# An antibody Fv against bacterial small ribosomal subunit protein uS19

Target sequence: MARSLKKGPFADDHLLKKVDEAIAKNSRKPIKTWSRRSTIFPQFVGLTFLVHNGKIFNEVYVTDDMVGHKLGEFSPTRTYHGHGKDKAKK

Starting Fv: VH: QVQLVQSGAEVKKPGSSVKVSCKASGYTFDGTLTSWVRQAPGQGLEYLGYIKWVNGKTNYNEKFKGRVTITADKSTSTAYMELSSLRSEDTAVYYCARQDMRLFPEDDGFVWGQGTMVTVSS VL: DVVMTQSPLSLPVTLGQPASISCRSSQSLDFDDGFSFLNWFQQRPGQSPRRLIYKGSIRDSGVPDRFSGSGSGTDFTLKISRVEAEDVGVYYCMQDVELLATFGQGTKLEIK

The predicted pose of the binder on its target:
Amino acid sequence: MARSLKKGPFADDHLLKKVDEAIAKNSRKPIKTWSRRSTIFPQFVGLTFLVHNGKIFNEVYVTDDMVGHKLGEFSPTRTYHGHGKDKAKK
Amino acid sequence: QVQLVQSGAEVKKPGSSVKVSCKASGYTFDGTLTSWVRQAPGQGLEYLGYIKWVNGKTNYNEKFKGRVTITADKSTSTAYMELSSLRSEDTAVYYCARQDMRLFPEDDGFVWGQGTMVTVSS
Amino acid sequence: DVVMTQSPLSLPVTLGQPASISCRSSQSLDFDDGFSFLNWFQQRPGQSPRRLIYKGSIRDSGVPDRFSGSGSGTDFTLKISRVEAEDVGVYYCMQDVELLATFGQGTKLEIK
């Protein structure tokens, strides 16, 4: 395990494996993850994640401006009221 | 309201190329892709490929790989599909469509253009 | 590739009667409890296709409630509770579990 002494961004190996599999399969299925601390890498752009916030999974569609941020930044621990999102889930 | 307006009908000779445009209005590009689908007379729908607006990545149906090129120009909100080495079997209506990549919700989650008739005859 | 198989391919129906169209995929389209990467389209004569149902069962905006989608896994059904004259056309299922989508062969609905 890389320690805090490493100067690179962090991503959990099991998340990276799921990302590689999704890309290889050209899958549209969302990638479920608890890895809030993982950094969004460039190859994540255009993929959909379901990121756990401690209670539920929130949808995160990755765009270019999200690269370098943590996944958890887009799945807040407080209730999020986005347009139409809750209406569609029933 | 999302609208997709395609370029006009074309008549082409075998061996030439055609480039169909698809101009979009009323939506953002980052969370969507543009798909191209064709329909030969009296036949079903056949998927050609797509381009993701977020990163410009494309993928093509293997049947058309090597002959089809899909591009997009964010500055004009226009996607293009070019099909080369045309044959009479390529005579079809060519549609563009907008798909939302998000799971939920989808406002206008799948919108079709009006279609472009391409006739290939000698 | 995910193969989509529709039945029947031709569906003559009496006005006011129900209609049912089946779609089967070569692999599961499910992605979450109760939802699938399965879409239904209607193409009226001379028109572009129009989406009726997405995610297996969600009716698109402006689609009459006589249309309903059901099913999961590999087996899906589009139902029209009472067929109207305006329902004439060809119906397609489409999977988008992969980014390269595929369509069923189409079901031509006619009034007999």
């Amino acid at each position: 395990m890389a320690r805090s002494l490493k100067k690179g961004p962090f991503a959990d190996d099991h998340l990276l494996k799921k990302v590689d599999e999704a890309i290889a399969k050209n899958s549209r299925k969302p990638i479920k993850t608890w890895s809030r601390r993982s950094t969004i890498f460039p190859q994540f752009v255009g993929l959909t994640f379901l990121v756990h916030n401690g209670k539920i999974f929130n949808e995160v569609y990755v765009t270019d401006d999200m690269v370098g941020h943590k996944l958890g930044e887009f799945s807040p621990t407080r209730t999020y009221h986005g347009h139409g999102k809750d209406k569609a889930k029933k | 309201q999302v609208q997709l307006v395609q370029s006009g009908a074309e008549v082409k000779k075998p061996g030439s190329s055609v480039k169909v445009s698809c101009k979009a209005s009323g939506y953002t590009f980052d969370g969507t892709l543009t798909s191209w689908v064709r329909q030969a007379p009296g036949q079903g729908l056949e998927y050609l490929g797509y381009i993701k607006w977020v990163n410009g990545k494309t993928n093509y149906n293997e049947k058309f790989k090597g002959r089809v090129t899909i591009t997009a120009d964010k500055s004009t909100s226009t996607a293009y599909m070019e099909l080369s080495s045309l044959r009479s079997e390529d005579t079809a209506v060519y549609y563009c469509a907008r798909q939302d990549m998000r799971l939920f919700p989808e406002d206008d989650g799948f919108v079709w253009g009006q279609g472009t008739m391409v006739t290939v005859s000698s | 590739d995910v193969v989509m198989t529709q039945s029947p391919l031709s569906l003559p129906v009496t006005l006011g009667q129900p209609a049912s169209i089946s779609c089967r995929s070569s692999q599961s389209l499910d992605f979450d409890d109760g939802f699938s990467f399965l879409n239904w389209f209607q193409q009226r004569p001379g028109q572009s296709p129009r989406r009726l149902i997405y995610k297996g069962s969600i009716r698109d905006s402006g689609v009459p409630d006589r249309f309903s989608g059901s099913g999961s896994g590999t087996d899906f059904t589009l139902k029209i509770s009472r067929v109207e004259a305006e329902d004439v056309g060809v119906y397609y299922c489409m999977q988008d579990v992969e980014l390269l989508a595929t369509f069923g062969q189409g079901t031509k609905l006619e009034i007999k």

The site on uS19 combines a basic loop, Asn26 to Pro30, with a neighbouring surface that includes Val45 and the strand residues Lys32, Leu50, Glu59 and Tyr61. At the start, the light chain holds the loop, with light-chain Asp96 forming a salt bridge to target Arg28. CDR-H3 lies along target Glu59 and Tyr61, and CDR-H2 covers target Val45. Numbering runs sequentially along each chain rather than by an antibody scheme. All structures and effects of sequence changes here are computed, not measured.

1. The first round makes two CDR-H1 swaps, heavy-chain G31A and L33Q, and is predicted to improve binding. Alanine's methyl group rests against target Tyr61, which glycine only grazed, while position 33 has no lasting contact before or after. Heavy-chain Met101 also reaches target Arg28. The added packing may help, though neither swap is tested alone. This design becomes the current lead.

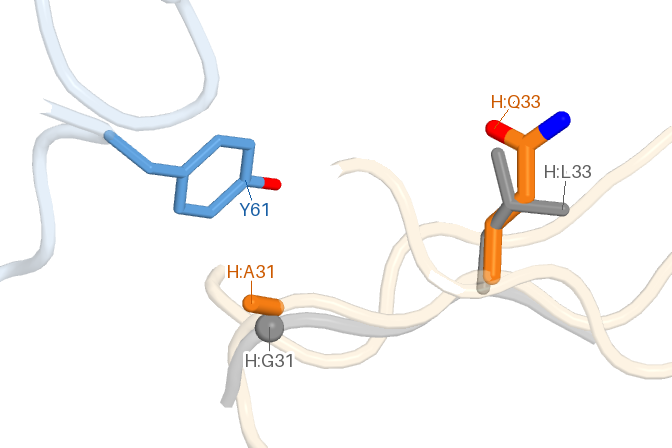
Heavy-chain G31A and L33Q with target Tyr61, old side chains in gray, new ones in orange and target residues in blue. These views use one predicted model apiece and draw its polar contacts as dashes; the discussion ignores those that don't recur across predictions.

2. With heavy-chain V54Y in CDR-H2 and M101E in CDR-H3, predicted affinity is lower. Tyrosine keeps valine's contact with target Val45 but loses Thr63. Glutamate hydrogen-bonds to target Tyr61 but gives up methionine's packing against Arg28, forming no salt bridge in return. The lost packing may explain the decline, and both swaps are dropped.

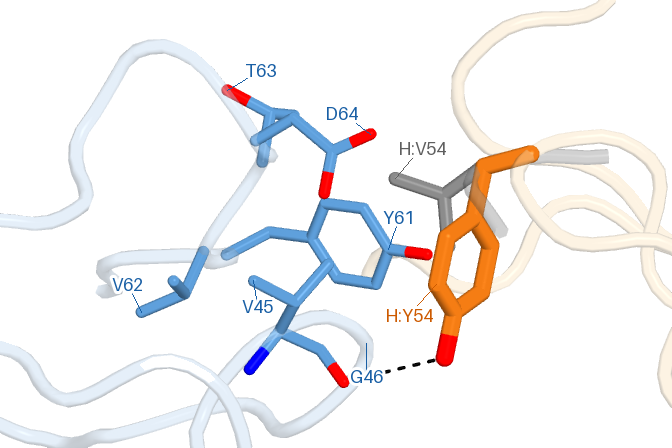
Heavy-chain V54Y with target Val45, Tyr61, Thr63 and neighbours.

3. Heavy-chain A31G and L103P, with light-chain E98A, rank far lower. In CDR-H3, Leu103 lay against target Pro30, Thr48 and Glu59 and made a backbone hydrogen bond to Glu59. Proline, which lacks an amide hydrogen, keeps only the Glu59 packing, and the Fv shifts. It is the likeliest cause, although the other swaps also trim contact.

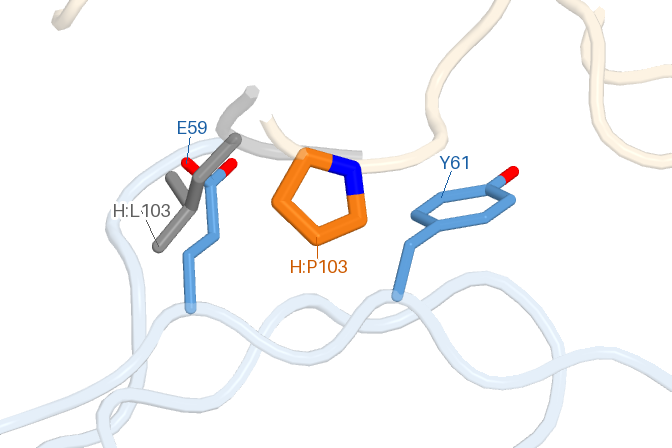
Heavy-chain L103P with target Glu59 and Tyr61, the old binder overlaid on the new pose.

4. Heavy-chain D30T and N55V plus light-chain S28E are predicted to impair binding. In CDR-H2, valine meets target Val45 more fully than asparagine did, while the other two positions stay peripheral. Heavy-chain Tyr50 loses its hydrogen bond to target Asn26, but the contacts give no clear cause.

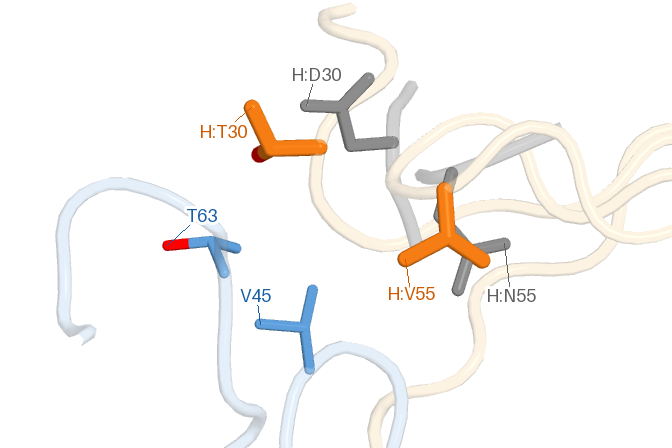
Heavy-chain D30T and N55V with target Val45 and Thr63.

5. Heavy-chain F104R and light-chain E98I leave the ranking about level. Arginine makes a backbone hydrogen bond to target Glu59, which phenylalanine only brushed. In CDR-L3, isoleucine skims the target loop much as glutamate did. Light-chain Phe37 loses its packing against target Pro30, possibly offsetting the gain. The current lead stays.

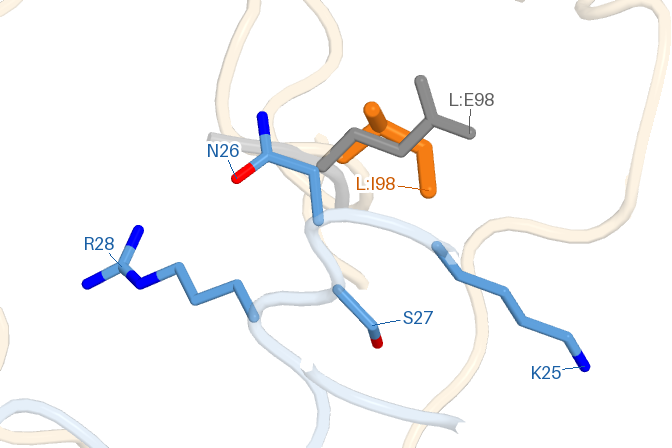
Light-chain E98I with target Lys25 through Arg28.

6. Heavy-chain A31G and M101L with light-chain E98L are predicted to be harmless, but are not kept. Leucine at 101 preserves methionine's packing against target Arg28 and Tyr61 and adds a backbone bond to Arg28. Glycine loosens contact with target Tyr61, which heavy-chain Arg102 now meets, perhaps compensating. Light-chain position 98 remains marginal.

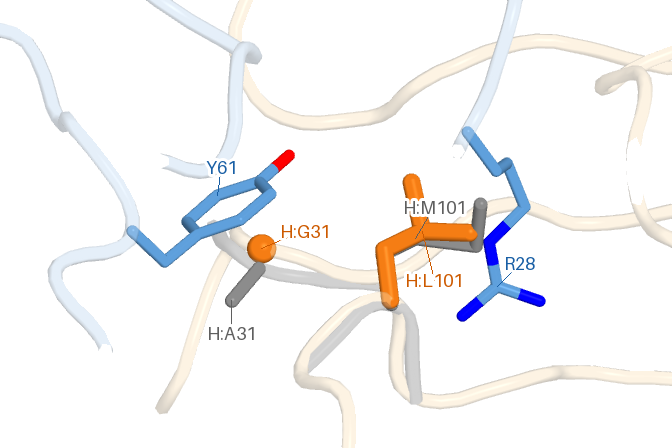
Heavy-chain M101L and A31G with target Arg28 and Tyr61, the old binder overlaid on the new pose.

7. Heavy-chain K52L, F104Y and D108S rank higher, and all enter the current lead. Unlike phenylalanine, tyrosine both packs against target Glu59 and makes a backbone hydrogen bond to it. Leucine gives up lysine's bond to the target Gly46 backbone, and position 108 stays out of contact. Heavy-chain Gln33 and Lys57 gain hydrogen bonds to target Arg28 and Asn26, respectively, so the benefit may be spread across the interface.

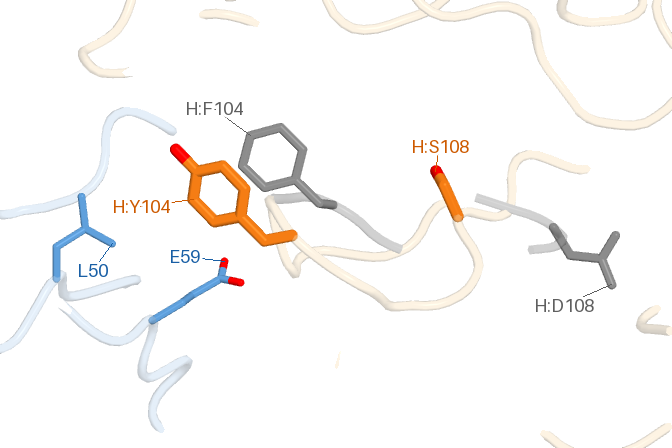
Heavy-chain F104Y and D108S with target Leu50 and Glu59.

8. Light-chain D32E and G34E, in CDR-L1, are predicted to be helpful and are carried forward. Glutamate at 32 keeps aspartate's salt bridge to target Lys32 and, being longer, also packs against it. Position 34 makes no stable contact. Heavy-chain Tyr104 and light-chain Phe31 now reach target Leu50, suggesting better hydrophobic burial.

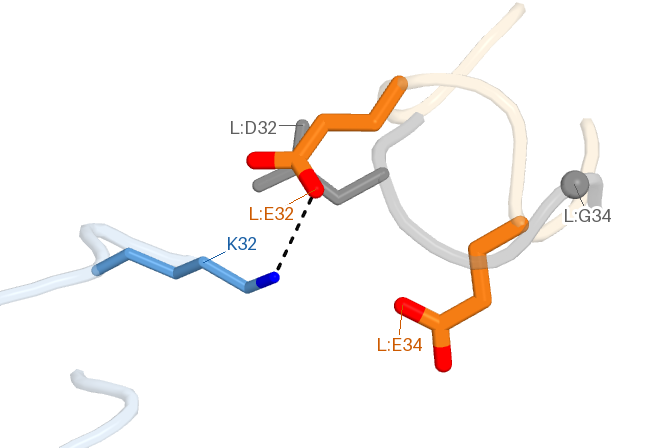
Light-chain D32E and G34E with target Lys32, the old binder overlaid on the new pose.

9. After heavy-chain Q33M and light-chain L100P, predicted affinity is about the same. Methionine loses glutamine's hydrogen bond to target Arg28, and proline loses leucine's faint contact with target Asn26. Heavy-chain Met101 engages target Arg28 instead, which may cover the loss. Neither swap is kept.

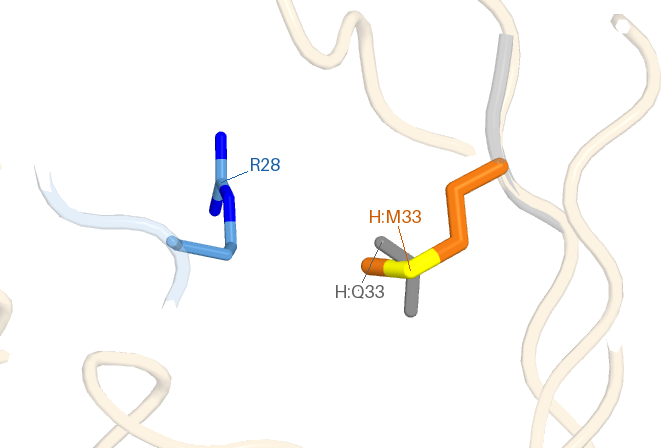
Heavy-chain Q33M with target Arg28.

10. Heavy-chain Y104M with light-chain F31W and L99Y makes the Fv less likely to bind, by the model. Methionine retains the contacts at 104, tryptophan adds target Lys32 and a bond to the Pro30 backbone, and the new tyrosine adds target Ser27 and a bond to the Gly46 backbone. Heavy-chain Gln33 and Arg102 lose their hold on target Arg28 and Glu59. The larger rings may disturb the fit, but the contacts do not settle this.

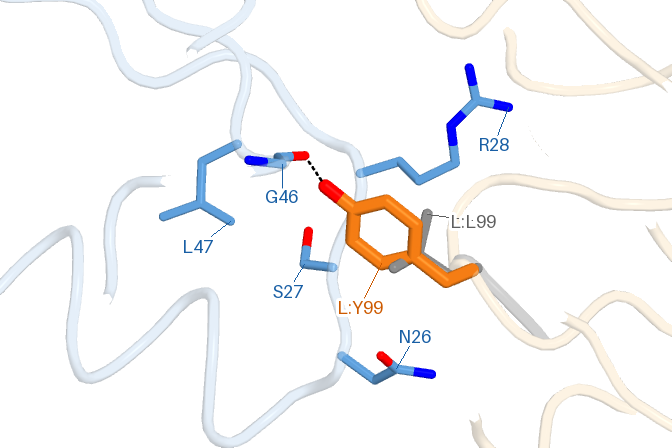
Light-chain L99Y with target Asn26, Ser27, Arg28, Gly46 and Leu47.

11. Heavy-chain P105M with light-chain D30Q and E32F ranks alongside the current lead, which stands. Phenylalanine keeps the packing against target Lys32 but cannot form a salt bridge. Light-chain Glu34 supplies one instead, so the charge apparently can come from either position. The other swaps make little or no contact.

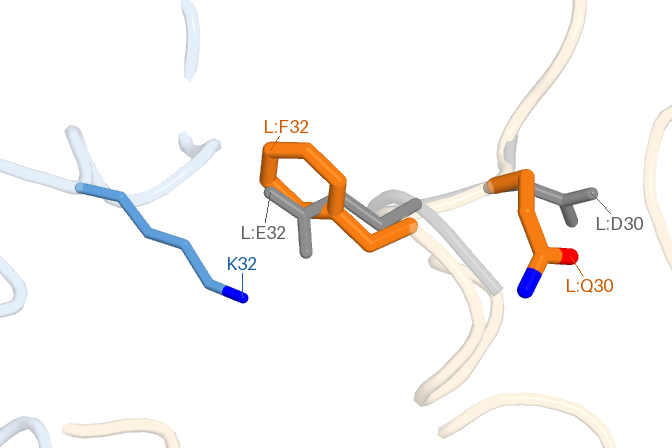
Light-chain E32F and D30Q with target Lys32.

12. Heavy-chain N59D and E106S are predicted to be neutral and are set aside. In CDR-H2, aspartate turns a glancing contact with target Asn26 into a hydrogen bond, and heavy-chain Lys57 bonds there too. Position 106 remains off the interface. Such polar bonds may only repay the cost of displacing water.

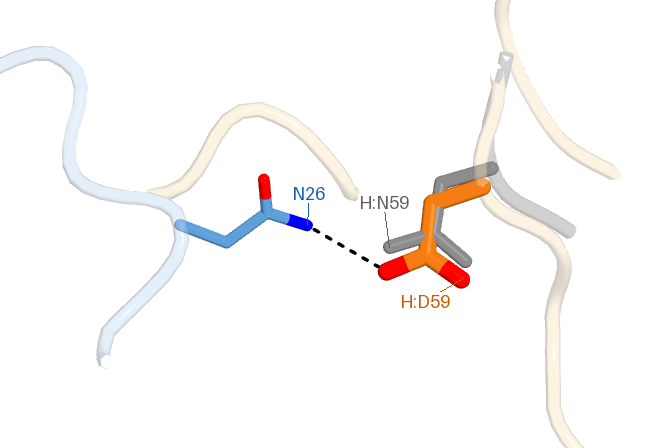
Heavy-chain N59D with target Asn26.

13. Heavy-chain Q33M and T58S with light-chain E98L hardly change predicted affinity, and the current lead holds. Glutamine's bond to target Arg28 disappears again, while heavy-chain Asp100 and Met101 pick up that arginine. Position 58 has no steady contact, and leucine skirts the target loop as glutamate did, suggesting that charge there adds little.

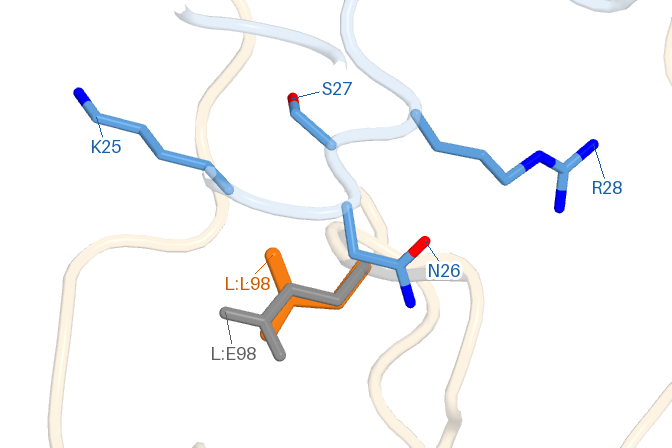
Light-chain E98L with target Lys25 through Arg28.

14. Heavy-chain L52N and light-chain E32N are predicted to impair binding severely. Asparagine at 52 gains a hydrogen bond to target Tyr61 where leucine had no stable contact. The short, neutral asparagine at 32 loses both the salt bridge and the packing against target Lys32, and no replacement bridge appears. That is a plausible cause, though heavy-chain Gln33, Tyr50 and Arg102 also lose contacts.

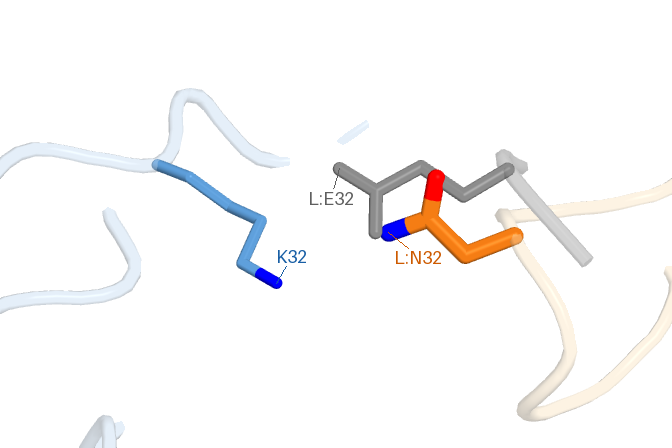
Light-chain E32N with target Lys32.

15. The round combining heavy-chain Q33L and Y104W with light-chain F31I ranks lower. Tryptophan keeps tyrosine's contacts and adds target Pro30, while leucine drops the bond to target Arg28. Isoleucine holds only target Pro30, where phenylalanine also spanned Lys29 and Leu50. That reduced reach is a reasonable suspect, but it is not isolated.

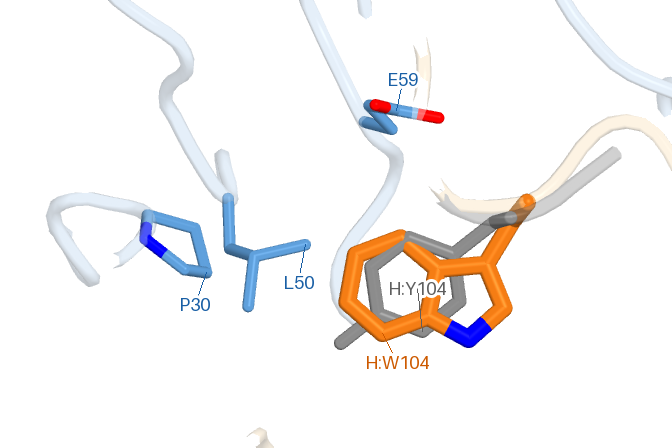
Heavy-chain Y104W with target Pro30, Leu50 and Glu59.

16. Heavy-chain Q33L and P105I are predicted to be harmless, without displacing the current lead. Leucine forfeits the bond to target Arg28, heavy-chain Asp100 gains a backbone bond there, and isoleucine just brushes target Glu59. This suggests that the previous round's decline owes more to its other swaps.

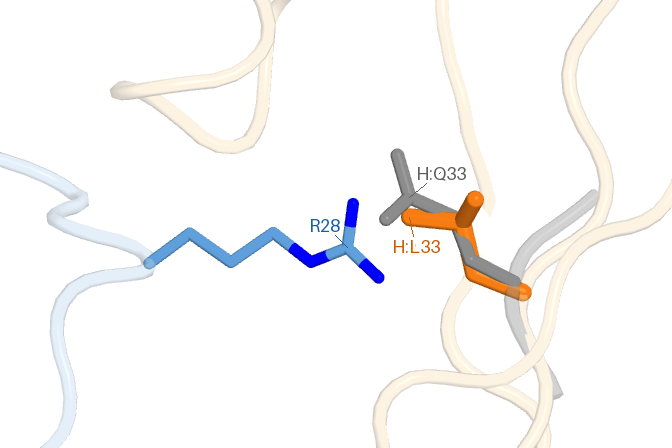
Heavy-chain Q33L with target Arg28.

17. With heavy-chain R102E and light-chain F37Y and E98D, predicted affinity is far lower. Arginine lay against target Glu59, whereas glutamate scarcely reaches it, plausibly because like charges repel. Tyrosine loses phenylalanine's packing against target Arg28 and Lys29. Aspartate gains hydrogen bonds along target Ser27 to Lys29, but the Fv shifts, and any of the swaps could be responsible.

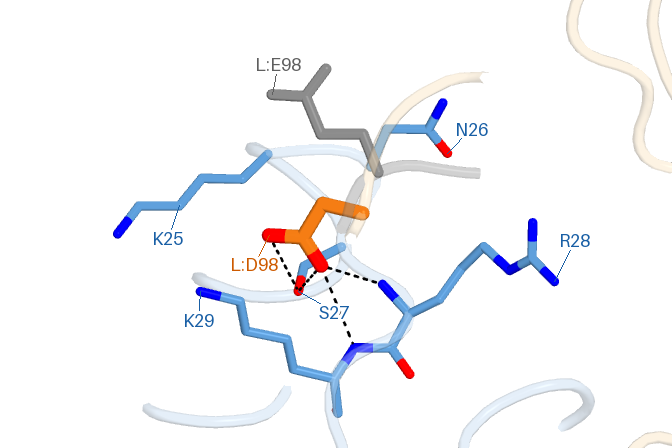
Light-chain E98D with target Lys25 through Lys29.

The best design comes from round 8 and carries heavy-chain G31A, L33Q, K52L, F104Y and D108S with light-chain D32E and G34E. It ranks far higher than the start, and its interface is predicted with confidence.

Final Fv: VH: QVQLVQSGAEVKKPGSSVKVSCKASGYTFDATQTSWVRQAPGQGLEYLGYILWVNGKTNYNEKFKGRVTITADKSTSTAYMELSSLRSEDTAVYYCARQDMRLYPEDSGFVWGQGTMVTVSS VL: DVVMTQSPLSLPVTLGQPASISCRSSQSLDFEDEFSFLNWFQQRPGQSPRRLIYKGSIRDSGVPDRFSGSGSGTDFTLKISRVEAEDVGVYYCMQDVELLATFGQGTKLEIK

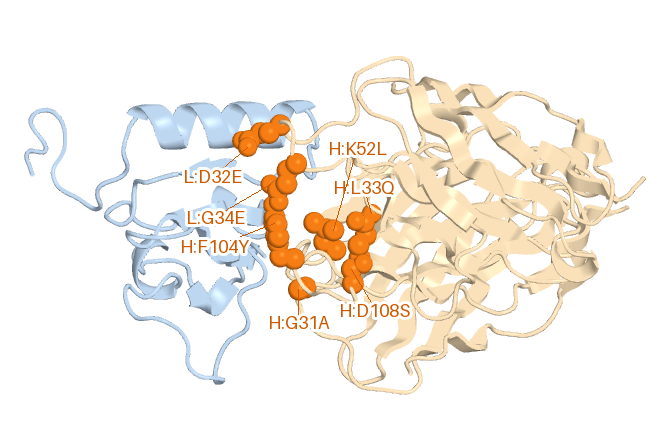
The final complex, with the target pale blue, the binder pale orange and side chains that differ from the start as orange spheres.

The predictions favor a binder that holds both the basic loop and the adjacent strands. On the loop, light-chain Asp96 pairs with target Arg28, light-chain Val97 and Leu99 bond backbone to backbone, and light-chain Phe31 and Phe37 provide aromatic packing. Target Lys32 appears to want packing from light-chain position 32 and an acid there or nearby. Along the strands, the favored heavy-chain residues are methionine or leucine at 101 against target Tyr61, and Arg102, Leu103 and Tyr104 beside target Glu59, with the tyrosine reaching Leu50. Compact heavy-chain Ala31 and Val54 complete the packing around target Tyr61 and Val45. Heavy-chain positions 33 and 105 and light-chain position 98 tolerate hydrophobic swaps without gain.

Because the swaps come in groups, the cautions are inferences. The predictions weigh most against proline at heavy-chain 103, an acid at heavy-chain 102 and leaving target Lys32 without a partner. They also give no support to enlarging side chains or adding hydrogen bonds merely to make more contact.